The binder covers a mostly helical surface of a DUF1311 domain-containing protein from Pseudomonadota. Aromatic and aliphatic side chains line this surface, with polar groups and short loops around its edges.

Target sequence: MKRFIPVLFCLLAVPAQALDCRQASSTPDIEQCARMTQEKTEQQLNTVYRRVLKQVEAVSANPETEEQGALKKNFIEAQRLWVKFREADCRNVYSYWSGGTIRGTMYLGCMQSRAEQRIKELQQFVENQ

Starting binder, a 63-residue minibinder: MLQYPINLVENMFKNSGLSKLQMLRILYPLLKEMFKDSKDDEMKEEVKKAMEIVKKLIEKESQ

A model of the two together, with the target as the first chain:
Amino acid sequence: MKRFIPVLFCLLAVPAQALDCRQASSTPDIEQCARMTQEKTEQQLNTVYRRVLKQVEAVSANPETEEQGALKKNFIEAQRLWVKFREADCRNVYSYWSGGTIRGTMYLGCMQSRAEQRIKELQQFVENQ
Amino acid sequence: MLQYPINLVENMFKNSGLSKLQMLRILYPLLKEMFKDSKDDEMKEEVKKAMEIVKKLIEKESQ
């Protein structure tokens, strides 16, 4: 009654291959590349948000009205609600495609598209001043 | 729903230095998987049309 568990453990622990996204051809590799790209877009979204928030903070720090004084808090809450909305919305996409191998790719595409749209909305807020 | 795989690969194209041909060769297998997983006949037909277009573009770009 001797079992070699190390062999099974090694198979489960196979590291990600050196991924060349220019040559990605399997669904798992394409999805991994898509995750990396989505992470870059998420970093851009955070950078844009922080830049706009800094301008919003300046208004709330020297308010001419009570509404301007509340602007910072309300702006942060709007972004927090948007994050929750995107998660719920893209979870619906994942659920729609559940049972299929494409579901992860569809989820990432949803998250990417929403982030790109939000970046534009945040930039527009600044540019319209 | 076709926008999601398309936007994802287009973003990879813009951010990773992919050529147009590389982009199309990544998109085609995603659309093929989407076709397999689609349960709605209208969605299957839309995905099939997109796959035919992408296949034709691959052939054109490959010479």

The binder's first two helices lie against the target. All structures and binding effects here are model predictions, and experiments could show otherwise. Each mutant is compared with the baseline, the best design up to that point.

## Mutant 1

With M1Y + M12Y + L30I + E33D, predicted binding drops sharply. In the baseline, binder Met1 rests on target Tyr96, Trp97 and Met106, Met12 on target Cys33, and Leu30 on target Ile30 and Thr105, while Glu33 hydrogen-bonds to target Thr101. The mutant cannot be placed reliably, so the cause is unresolved.

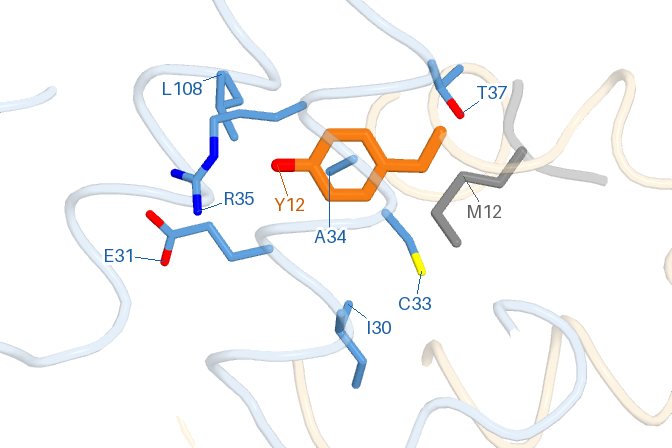
M12Y overlaid on the earlier pose, with the old side chain gray, the new one orange, and target residues including Cys33, Ala34 and Thr37 blue. Dashes in these pictures mark polar contacts in a single prediction; some don't hold up in repeat predictions, and the text doesn't count them.

## Mutant 2

Predicted affinity after N7H + L8R + N11D + Q22N stands far below the baseline's, and no dependable pose emerges. The original Asn7, Asn11 and Gln22 hydrogen-bond to target Ser113, Gln112 and the Arg22 backbone, respectively. Binder Leu8 nestles among target Ala34, Leu108, Gly109 and Gln112, a largely nonpolar site where a charge may be costly.

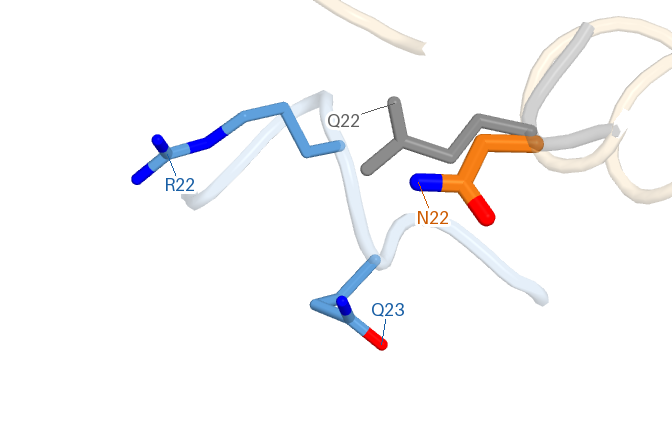
Q22N overlaid on the earlier pose, beside target Arg22 and Gln23.

## Mutant 3

No effect on affinity is expected from N11D alone. The aspartate, in helix 1, keeps the hydrogen bond to target Gln112 and comes close to the like charge of target Glu116, apparently at little net cost. The baseline is unchanged.

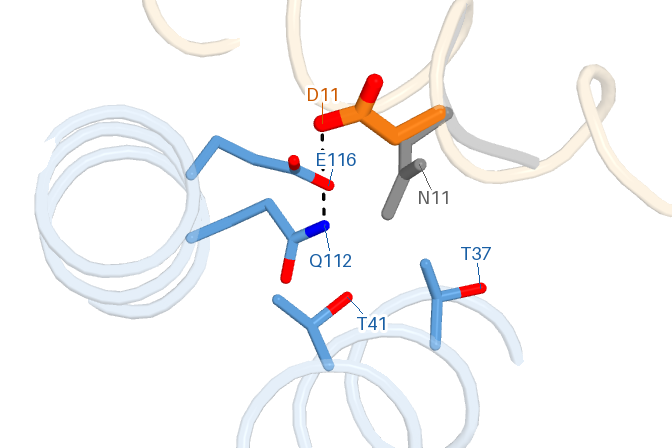
N11D with target Thr37, Gln112 and Glu116.

## Mutant 4

Modelled binding goes down with Y4T. The tyrosine ring in helix 1 covers target Val93, Met106, Gly109, Cys110 and Ser113, whereas threonine makes no lasting contact. The binder shifts, and its Met1 and Pro5 leave target Met106. Threonine is probably too short for this patch.

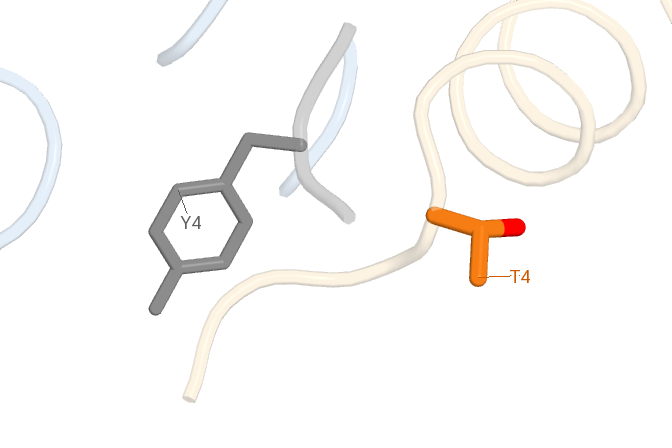
Y4T with the old binder overlaid on the new pose, where no target residue is near enough to draw.

## Mutant 5

Y4L + L30I + E33Q + M34L leaves predicted affinity below the baseline's. Binder Leu4 only grazes target Met106, Ile30 loses target Thr105, and Leu34 trades target Met106 for Ile102. Binder Gln33 hydrogen-bonds to target Thr27 instead of Thr101. Thinner packing around target Met106 may explain the decline, but no single replacement can be blamed.

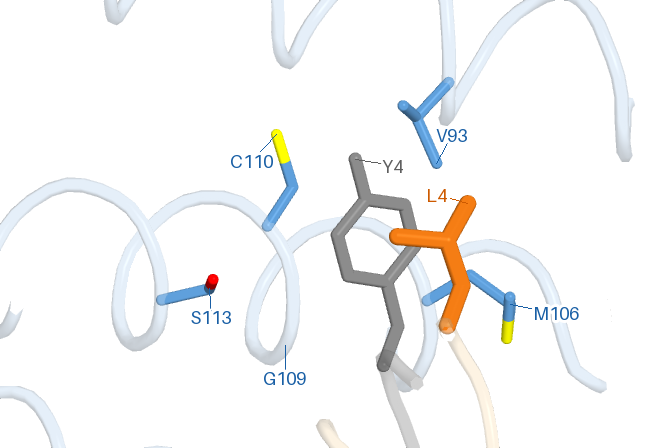
Y4L with target Val93, Met106, Gly109, Cys110 and Ser113.

## Mutant 6

The computed effect of P5F + N15H + M34V + S38W on affinity is strongly detrimental. In the baseline, binder Pro5, Met34 and Ser38 sit around target Met106 and Trp97, and Asn15 skims target Thr37 and Lys40. New rings could crowd these sites, though the mutant's pose is too uncertain to tell.

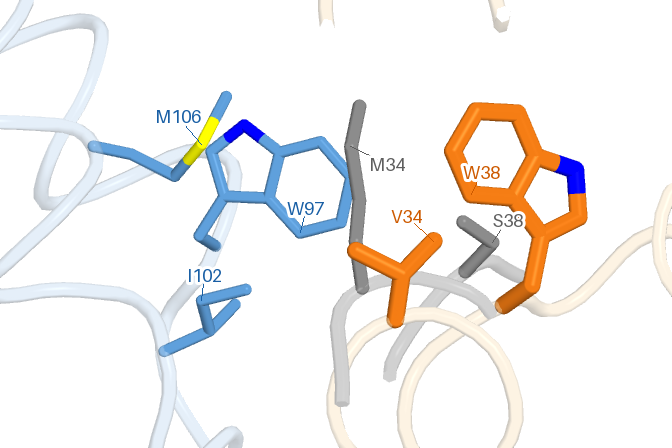
M34V + S38W with target Trp97, Ile102 and Met106.

## Mutant 7

Predicted binding falls steeply with L8T + L30A + E33R + K36D. Both leucines give way to smaller residues, shrinking the nonpolar surface offered to target Leu108 and Ile30, and both charges near target Thr101 are reversed. Without a reliable pose, these possible causes cannot be separated.

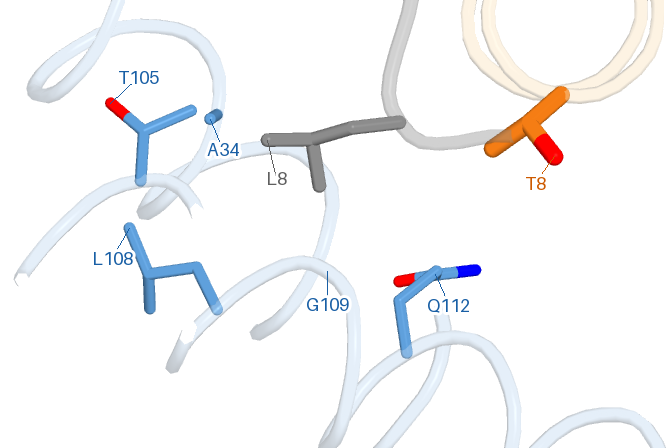
L8T overlaid on the earlier pose, among target Ala34, Leu108, Gly109 and Gln112.

## Mutant 8

After N7G + L8W + L18F, expected affinity is lower than the baseline's. Binder Gly7 has no side chain to bond with target Ser113. Binder Trp8 leaves the Leu108 and Gly109 site on the target for Ile30, Cys33 and Thr37, suggesting a poor fit in the original position. Binder Phe18 adds contact with target Cys21, but Met34 loses target Met106.

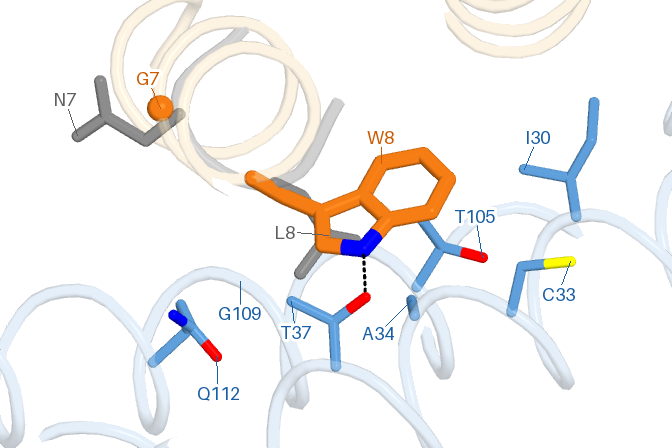
L8W + N7G with target residues including Ile30, Cys33, Thr37 and Gly109.

## Mutant 9

The predicted effect of N15S + P29A + V54T + K55Q is beneficial, and all four enter the baseline. Binder Ser15, in helix 1, hydrogen-bonds to target Thr37, which the asparagine only brushed. Binder Ala29 remains marginal, and positions 54 and 55 in helix 3 make no lasting contact. Binder Asn7 and Gln22 also gain hydrogen bonds, to target Glu116 and the Ala24 backbone. The serine is a plausible contributor, although it is not tested alone.

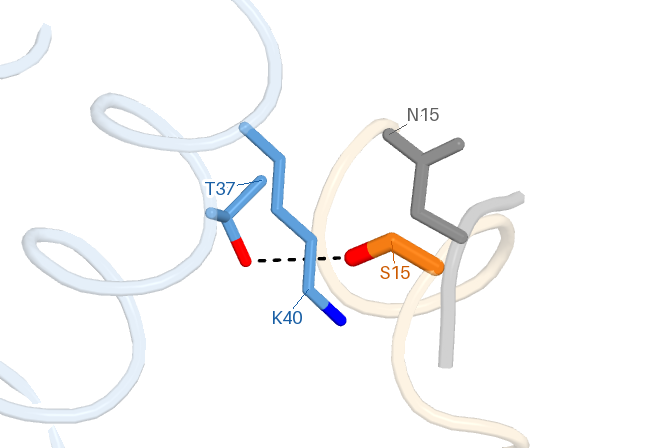
N15S with target Thr37 and Lys40.

## Mutant 10

Modelled binding goes up with N11A, which is carried forward. Alanine still rests on target Gln112 but gives up the asparagine's hydrogen bonds to Gln112 and Glu116. The contacts do not explain the gain. Alanine's preference for helices may help, as may having no polar group to strip of water.

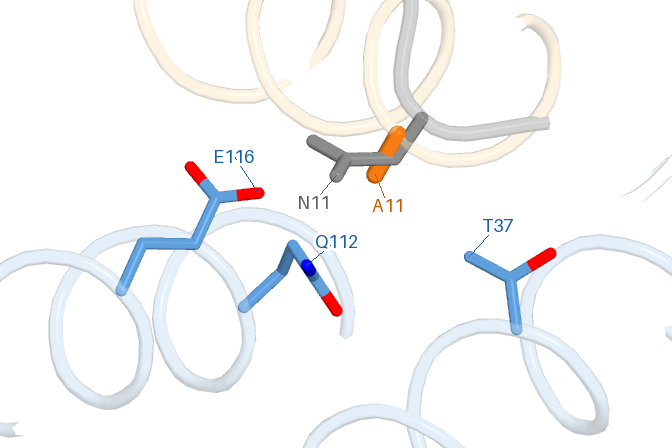
N11A with target Thr37, Gln112 and Glu116.

## Mutant 11

Predicted affinity after Q22E is level with the baseline's, so glutamine stays. This helix 2 residue still lies against target Arg22 but loses its hydrogen bond to the target Ala24 backbone, which seems dispensable.

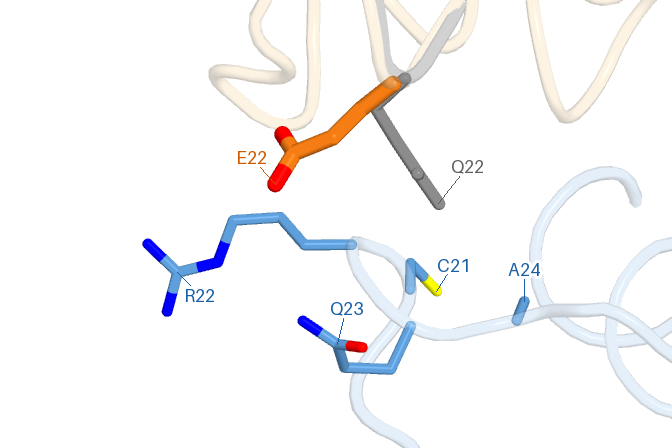
Q22E with target Cys21, Arg22, Gln23 and Ala24.

## Mutant 12

S38A has no appreciable computed effect and is not retained. In the loop after helix 2, serine and alanine both just reach target Trp97, so the hydroxyl appears to contribute little.

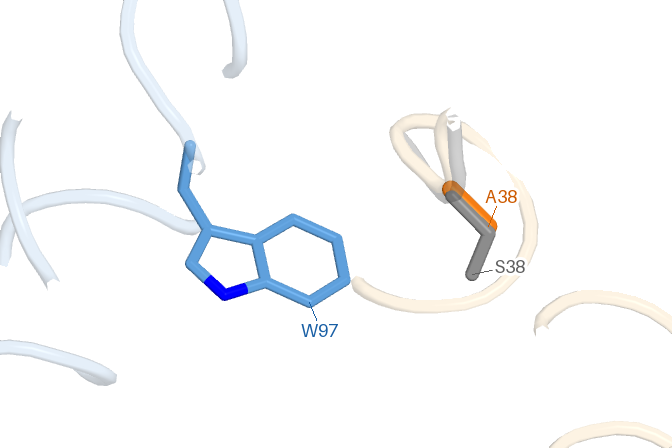
S38A beside target Trp97.

## Mutant 13

Predicted binding holds steady with E33Q, and the baseline stands. The glutamine in helix 2 loses glutamate's hydrogen bond to target Thr101 while staying against Thr101 and Ile102. Neither that bond nor the charge seems essential.

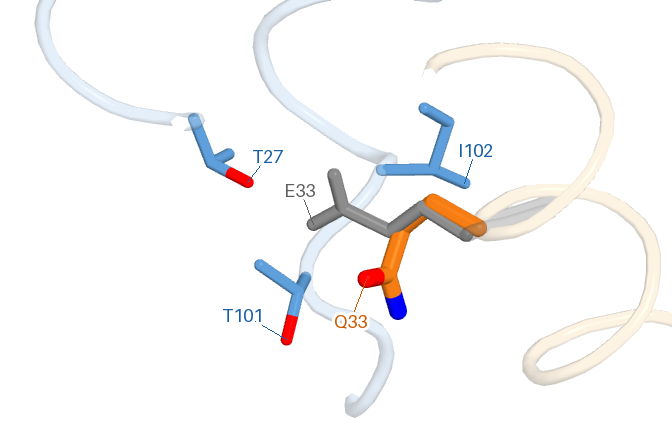
E33Q with target Thr27, Thr101 and Ile102.

## Mutant 14

P5L + S19T + E33Q lifts expected affinity above the baseline's, and all three are kept. Binder Leu5 extends the proline's contact with target Met106 to Thr105, and may also suit helix 1 better. Binder Gln33 now hydrogen-bonds to target Thr27, while Thr19 makes no stable contact. Since E33Q alone is neutral, the leucine is a likely contributor, but the replacements may act together.

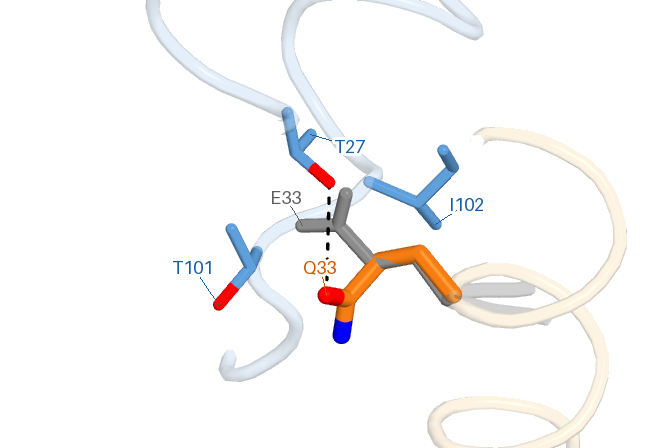
E33Q in the combined mutant, with target Thr27, Thr101 and Ile102.

## Mutant 15

No change in affinity is expected from S16A + Q22E + S62E, and none is adopted. Binder Glu22 forms a salt bridge with target Arg22, Ala16 grazes that arginine, and Glu62 has no steady partner. Binder Ser15 loses its bond to target Thr37, which may offset any gain.

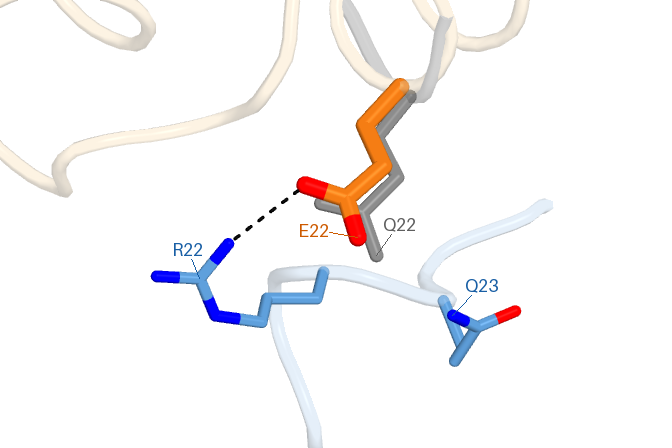
Q22E with target Arg22 and Gln23.

## Mutant 16

With Y4L alone, modelled binding stays about the same, and tyrosine is retained. Leucine keeps target Met106, Gly109 and Cys110, exchanging Ser113 for Val93. It covers the patch here as it does not in mutant 5, suggesting that a sizeable nonpolar group can replace the ring when the surrounding residues allow.

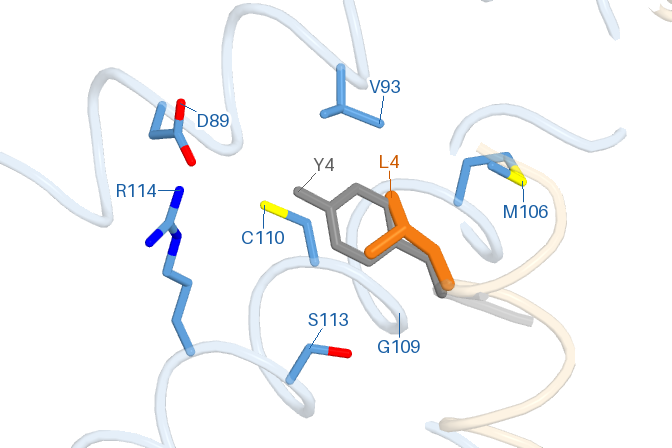
Y4L with target residues including Val93, Met106, Gly109 and Cys110.

## Mutant 17

Predicted affinity after L8R stands far below the baseline's. The arginine loses target Ala34, Leu108 and Gln112, keeps Gly109 and hydrogen-bonds to Ser113. The binder shifts, pulling its Met1 and Tyr4 off target Met106. A long, charged side chain appears unable to occupy the leucine's site, which may also account for mutant 2.

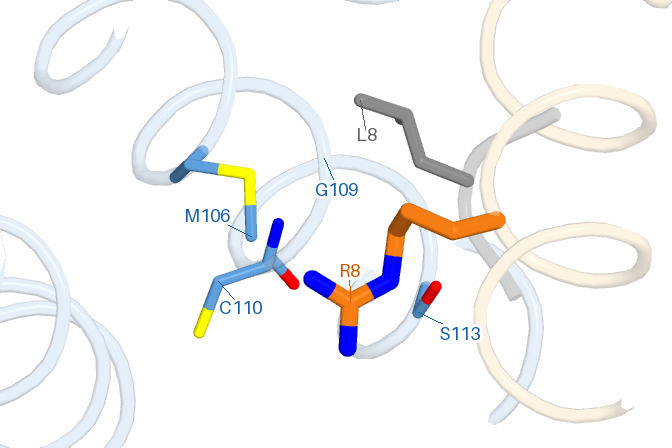
L8R with the old binder overlaid on the new pose, near target Met106, Gly109 and Ser113.

## Mutant 18

The computed effect of N7L + L8Y + Q22E + L30R is severely detrimental. Binder Leu7 touches target Ser113 without a hydrogen bond, Tyr8 loses target Gly109 and Gln112, and Glu22 disengages. Binder Arg30 forms a salt bridge with target Glu31 but abandons target Ile30 and Thr105. Disrupted nonpolar packing probably outweighs the new charge pair.

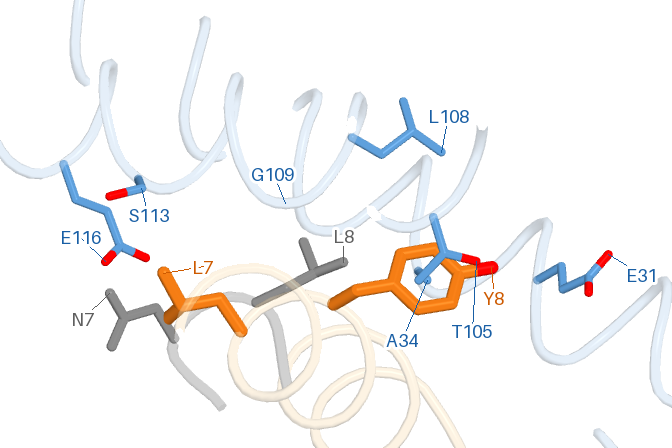
L8Y + N7L with target residues including Ala34, Leu108, Gly109 and Ser113.

## Mutant 19

Predicted binding is essentially unmoved by M43I, so methionine stays. From helix 3, isoleucine keeps the contact with target Trp97 and adds Tyr96. Either nonpolar side chain seems adequate at this edge.

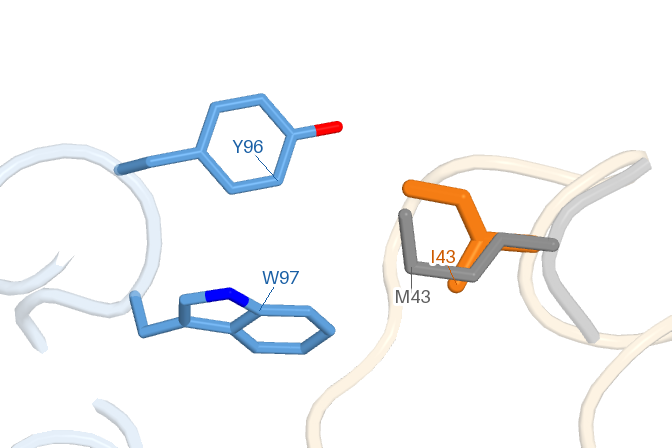
M43I with target Tyr96 and Trp97.

## The final design and the target's preferences

The best design is mutant 14, which carries P5L + N11A + N15S + S19T + P29A + E33Q + V54T + K55Q. It is predicted to bind far better than the starting design, with a confidently modelled interface.

Final binder: MLQYLINLVEAMFKSSGLTKLQMLRILYALLKQMFKDSKDDEMKEEVKKAMEITQKLIEKESQ

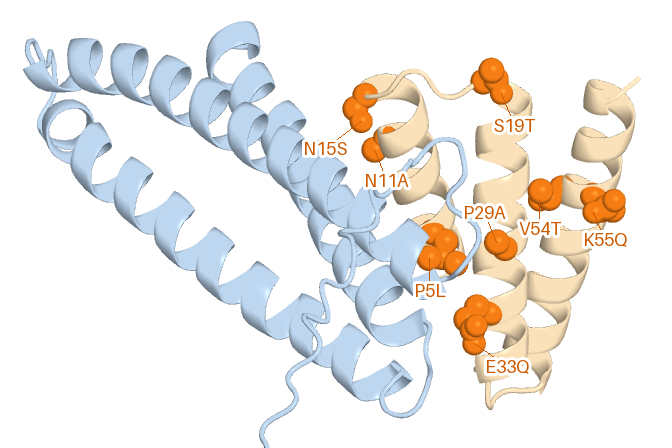
The final complex, with the target pale blue, the binder pale orange and side chains that differ from the start as orange spheres.

The predictions favor a nonpolar face on helix 1. Binder position 8 is best left as leucine, against target Ala34, Leu108 and Gly109: arginine alone is very damaging, and every combination containing threonine, tyrosine or tryptophan there also fares worse. Position 4 calls for enough bulk to cover target Met106, Gly109 and Cys110, which tyrosine or leucine can supply and threonine does not. Alanine is preferred to asparagine at position 11. Leucine at 5 and serine at 15 belong to favorable combinations, although their individual contributions are unknown.

In helix 2, binder Leu30 and Met34 cover target Ile30, Thr105, Trp97 and Met106. Mutants that alter them all lose predicted affinity, but always alongside other replacements. Binder Asp37, which is never varied, hydrogen-bonds to the backbone of target Thr101 and Ile102. Binder positions 22, 33, 38 and 43 accept conservative replacements. Overall, the predictions favor preserving the close nonpolar fit, avoiding charge at position 8, and not trading that packing for an extra hydrogen bond or salt bridge.